Tuning a nanobody against a Pseudomonas colicin immunity protein

The starting design was a 123-residue nanobody that lay across helices and loops of its target, a colicin immunity protein from Pseudomonas. All structures and binding outcomes here were computed, not measured.

Target sequence: MEVIVTLLDHFIDGRDTSIEAANRLEVLIDNAYPDDNFLQATVEVLACYRPEGGDFIFDVNQVRNRLVETRIYLMKVASL

Starting nanobody: EVQLVESGGGLVQPGGSLRLSCAASGFTIIDYRMSWVRQAPGKGLEWIGRIKPEGNIFYNPSLKSLVTISRDNSKNTLYLQMNSLRAEDTATYYCARINLGYYGGDDDGGHYWGQGTTVTVSS

With each chain numbered sequentially, the binder's Arg33 and Lys52 formed salt bridges to target Asp30, while its Ser35 and Arg50 engaged target Glu44. CDR3 reached target Glu26 and Cys48, and framework residues rested against target Phe56. Each candidate was made from, and compared with, the best design so far, called the parent.

The first candidate carried F58N in CDR2, where the binder's phenylalanine had leaned on target Pro34, Asp35 and Gln40. Following this substitution, predicted binding was enhanced. Asn58 still touched Gln40 and added hydrogen bonds to target Asn37 and the Pro34 backbone, suggesting that this polar patch suited an amide better than a ring. This became the parent.

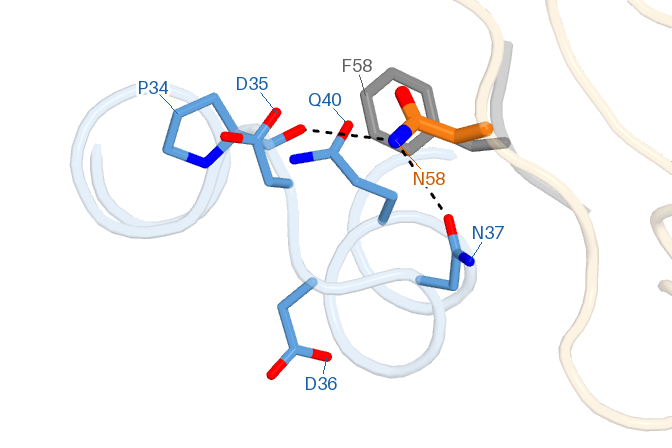
F58N near target Pro34, Asn37 and Gln40, with the old side chain gray, the new one orange and target residues blue. Dashes in these pictures mark polar contacts in a single prediction; only those that persist from model to model count as bonds in the text.

Next came S35R with Y103R. Binder Ser35 had hydrogen-bonded to target Glu44, and Tyr103 had touched target Ile19, Glu20 and Asn23. In the models, the pair appeared to compromise binding. No reliable pose emerged, and neither arginine could be blamed individually.

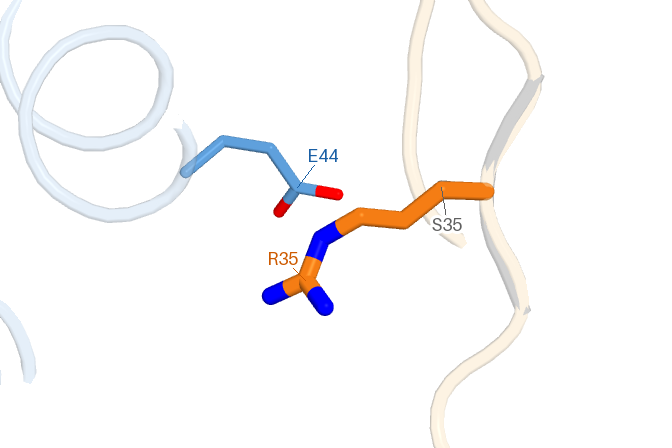
S35R beside target Glu44, with the variant laid onto the parent's pose.

S35K changed only the serine bonded to target Glu44. It probably left the binder holding far less tightly, according to the prediction. The binding geometry was uncertain, but this spot may have lacked room for a long side chain, even one of complementary charge.

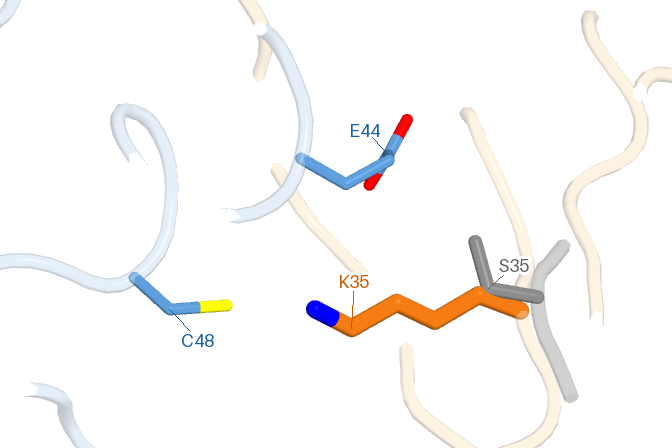
S35K with target Glu44 and Cys48.

Another candidate combined I98T and Y102F in CDR3. Ile98 had rested on target Glu44 and Cys48, and the Tyr102 backbone had hydrogen-bonded to target Asn23. Compared with the parent, it showed a large loss of predicted affinity and could not be placed reliably. Losing hydrophobic bulk at 98 was one possible cause, though the substitutions were not separated.

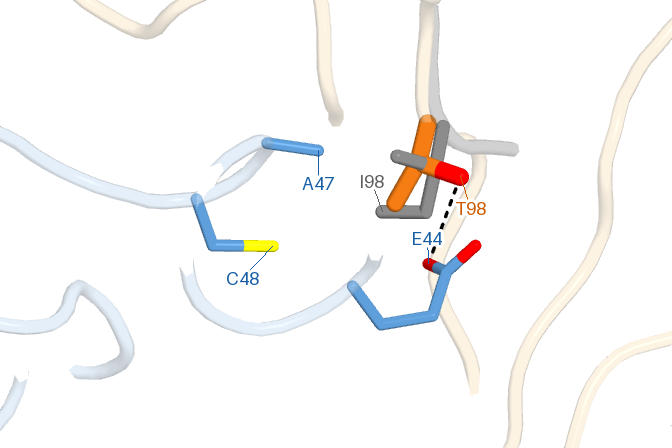
I98T with target Glu44, Ala47 and Cys48.

N58Q lengthened the binder side chain that bonded to target Pro34 and Asn37. All told, this variant was predicted to bind much more weakly. It yielded no trustworthy pose, but the extra methylene may have pushed the amide past its partners.

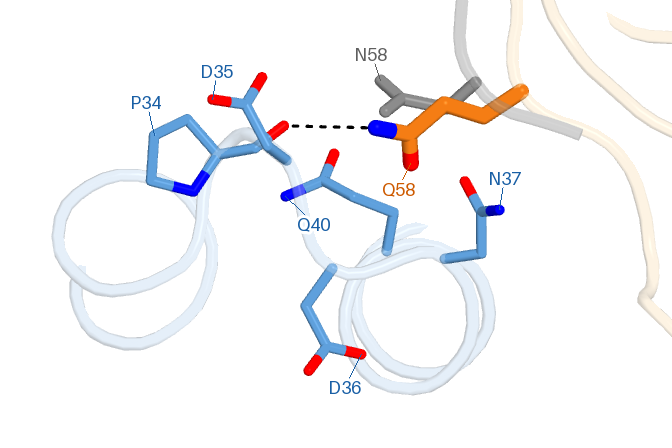
N58Q with target Pro34, Asn37 and Gln40.

N58V put a branched hydrophobic residue in place of the same hydrogen-bonding asparagine. The substitution weakened computed binding. The pose was again uncertain, though valine's inability to form side-chain hydrogen bonds offered a plausible reason. Asn58 stayed.

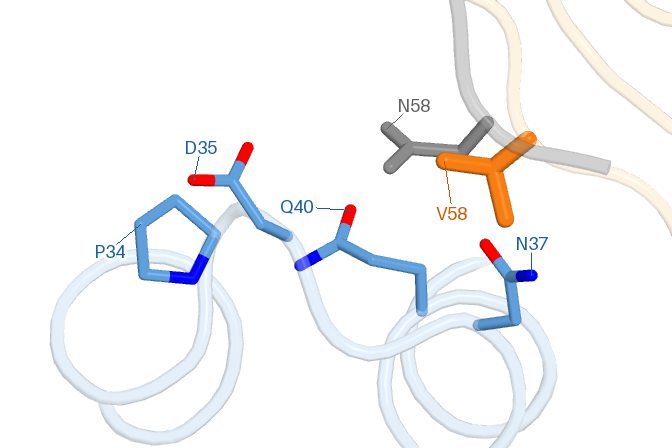
N58V with target Pro34, Asn37 and Gln40.

R50I replaced a CDR2 arginine that hydrogen-bonded to target Gln40 and formed a salt bridge with Glu44. Following the change, predicted binding was essentially unaltered. Ile50 lay against Glu44, while binder Arg33 picked up bonds to both target residues, which may have compensated. The parent kept Arg50.

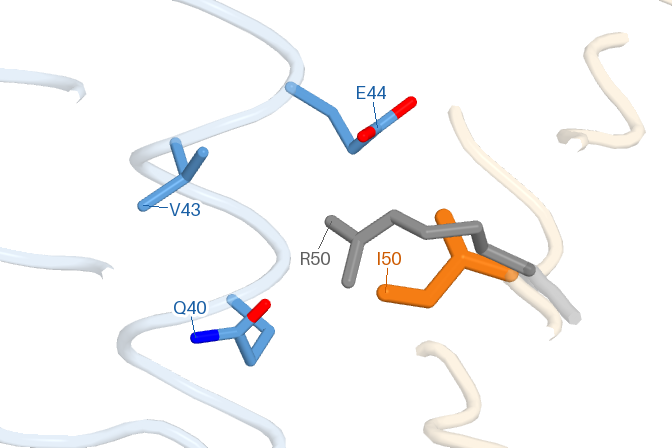
R50I with target Gln40, Val43 and Glu44.

R33F exchanged the CDR1 arginine paired with target Asp30 for an aromatic ring. In the calculations, it appeared to compromise binding severely. No dependable pose was found, perhaps because phenylalanine offered the carboxylate neither a charge nor a hydrogen bond.

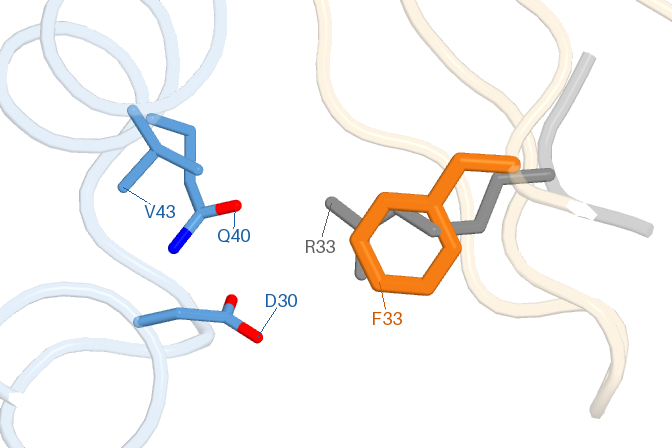
R33F with target Asp30, Gln40 and Val43.

L100I reshaped a CDR3 residue that touched target Asp30 and Val43. Judging by the prediction, it probably left the binder gripping more tightly. Ile100 lay against target Glu26, Val27 and Asp30, so branching nearer the backbone may have fitted that helix better. This candidate became the parent.

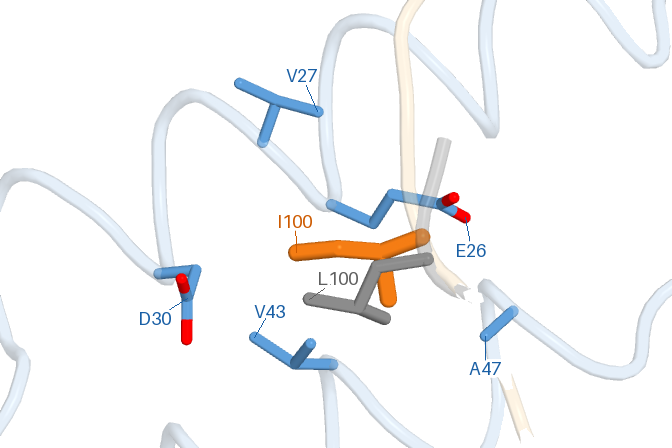
L100I with target Glu26, Val27, Asp30 and Val43.

N58A and I100L then came together, changing the asparagine bonded to target Pro34 and Asn37 and the isoleucine on target Glu26, Val27 and Asp30. Relative to the parent, this binder lost predicted affinity. Ala58 touched only target Gln40, Leu100 returned to Asp30 and Val43, and the salt bridge to target Glu44 passed from binder Arg50 to Arg33. Undoing L100I probably contributed, leaving alanine's share unclear.

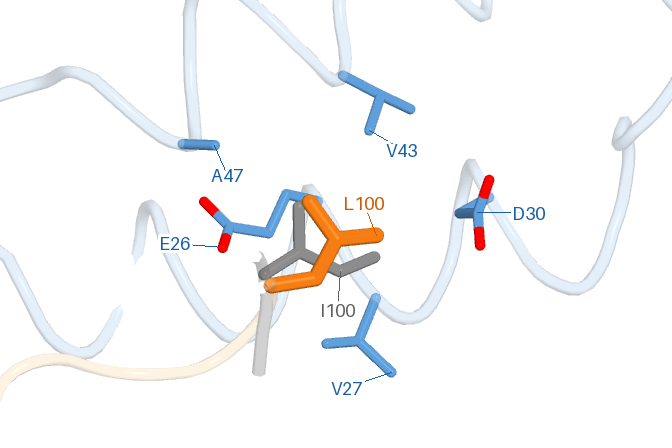
I100L with target Glu26, Val27, Asp30 and Val43.

G105P replaced a CDR3 glycine that had no lasting target contact. Overall, the variant was expected to bind about the same. Proline also stayed off the target, which may explain the tolerance, although binder Tyr103 gained contact with target Asn23. The parent was retained.

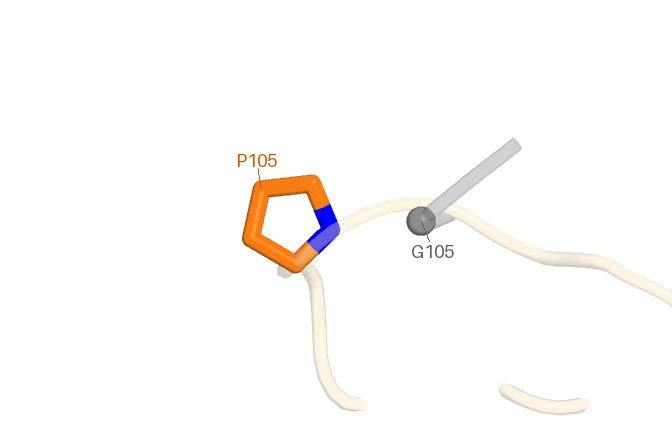
G105P, with the parent laid onto the new pose and no target residue close enough to draw.

R33Y put tyrosine in place of the arginine that formed a salt bridge with target Asp30. It weakened modelled binding. Tyr33 touched and hydrogen-bonded to Asp30, but a neutral hydroxyl seemed an incomplete replacement for a charge. Despite new hydrogen bonds from CDR2, binder Ile98 lost target Cys48, and Ile100 lost target Glu26 and Asp30.

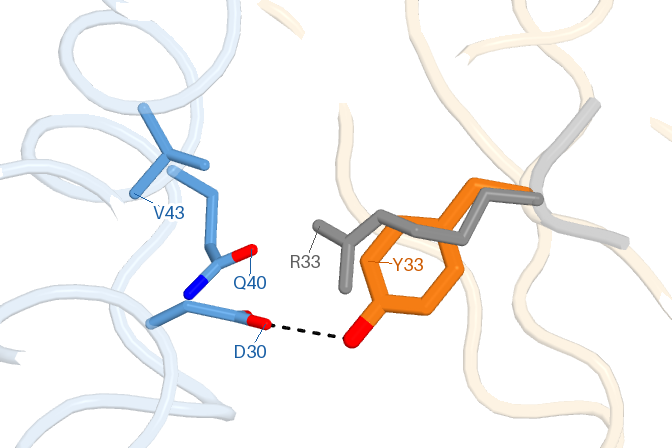
R33Y with target Asp30, Gln40 and Val43.

Y103A and H111N were paired in CDR3. Tyr103 only grazed target Asn23 in this parent, while His111 hydrogen-bonded to the target's Ala47 backbone and touched Cys48. Following these substitutions, predicted binding was enhanced. Ala103 still grazed Asn23, and Asn111 kept the hydrogen bond without touching Cys48. The contacts did not explain the gain, and neither substitution could be credited alone. Both were carried forward.

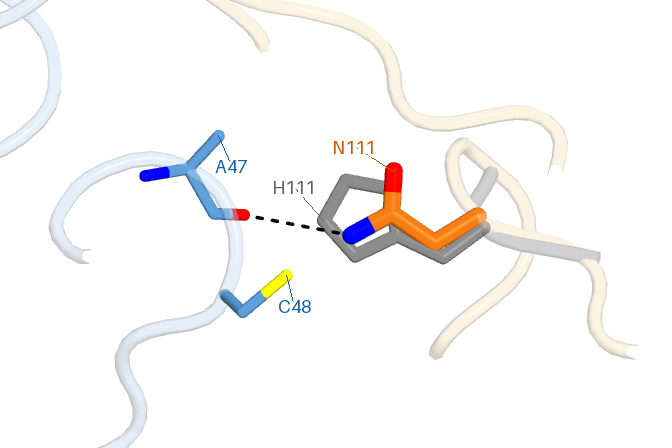
H111N with target Ala47 and Cys48.

I98V trimmed one carbon from the binder residue resting on target Glu44 and Cys48. In the models, it appeared to compromise binding. Val98 kept both contacts, but packing was lost between binder Arg50 and target Gln40, and between binder Pro61 and target Phe38. The smaller side chain may have altered how the nanobody sat.

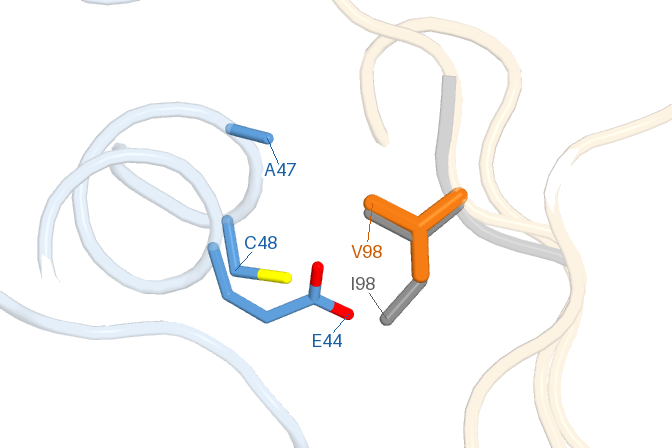
I98V with target Glu44, Ala47 and Cys48.

G101A came with A103D. The binder's Gly101 backbone had hydrogen-bonded to target Glu26, and Ala103 had brushed target Asn23. By the prediction, the pair probably loosened binding. Ala101 kept its bond and touched Asn23, but Asp103 made no lasting contact and binder Tyr102 lost its backbone bond to Asn23. Either a shifted loop or negative charge near an acidic surface could have been responsible.

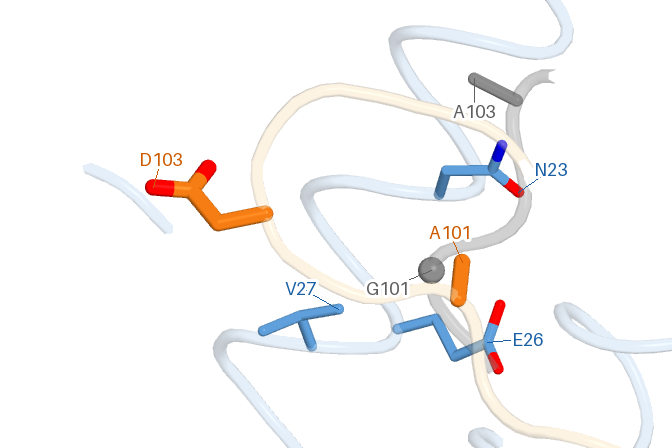
G101A and A103D with target Asn23, Glu26 and Val27.

D107Y changed a CDR3 aspartate with no persistent target contact. Compared with the parent, the candidate showed essentially no change in predicted affinity. Tyrosine found no steady partner either, which likely explained the result, and it was not kept.

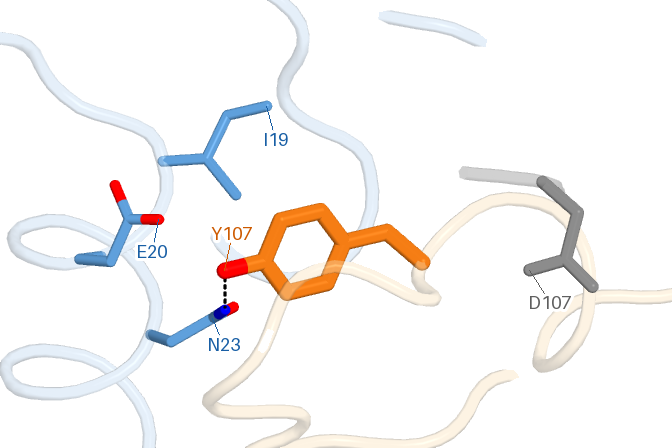
D107Y with target Ile19, Glu20 and Asn23, the parent laid onto the new pose.

R33M swapped the arginine paired with target Asp30 for a flexible, uncharged side chain. All told, this variant was predicted to bind far more weakly. Met33 scarcely reached Asp30, and although CDR3 gained some contacts, packing was lost at target Phe38, Gln40 and Cys48. Length without a charge or hydrogen-bond donor was apparently not enough.

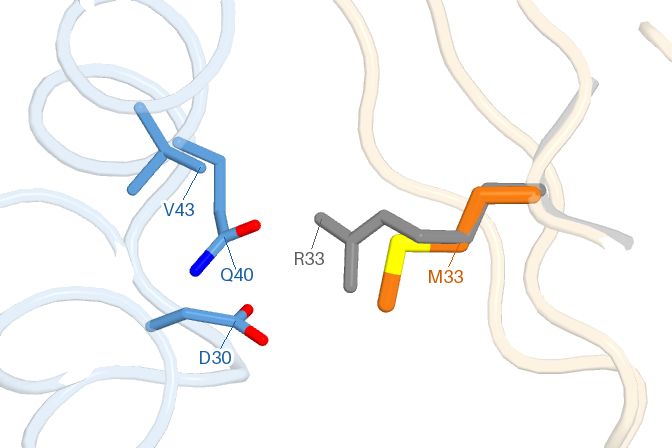
R33M with target Asp30, Gln40 and Val43.

The best design overall carried F58N, L100I, Y103A and H111N. It was predicted to bind far better than the start, with a confidently modelled interface.

Final nanobody: EVQLVESGGGLVQPGGSLRLSCAASGFTIIDYRMSWVRQAPGKGLEWIGRIKPEGNINYNPSLKSLVTISRDNSKNTLYLQMNSLRAEDTATYYCARINIGYAGGDDDGGNYWGQGTTVTVSS

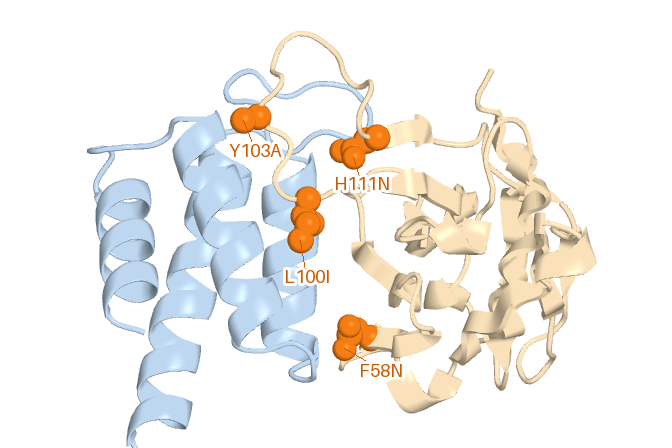
The final complex, with the target pale blue, the binder pale orange and side chains that differ from the start as orange spheres.

For this target, the predictions favored a binder that met the acidic helices with well-placed charges and hydrogen bonds. Arg33, alongside Lys52, suited target Asp30: tyrosine fell short there, and phenylalanine and methionine fell much further. Facing target Glu44, small Ser35 was preferred to lysine, whereas Arg50 could give way to isoleucine, possibly because Arg33 stepped in. Binder position 58 favored asparagine's short amide, bonded to target Pro34 and Asn37, over glutamine, valine or phenylalanine.

The predictions also favored precise hydrophobic shapes in CDR3, with Ile98 over valine against target Glu44 and Cys48, and Ile100 over leucine along target Glu26 to Asp30. Ala103 and Asn111 were favored as a pair, while positions 105 and 107 tolerated the substitutions tried. In the framework, Trp47 covered target Gln40, Ala41 and Glu44, and Leu45, Tyr94 and Trp113 met target Phe56, though none was varied. The changes to avoid, by these models, were removing the charge at binder position 33, putting a long basic residue at 35, lengthening the amide at 58, shrinking 98, and combining alanine at 101 with aspartate at 103.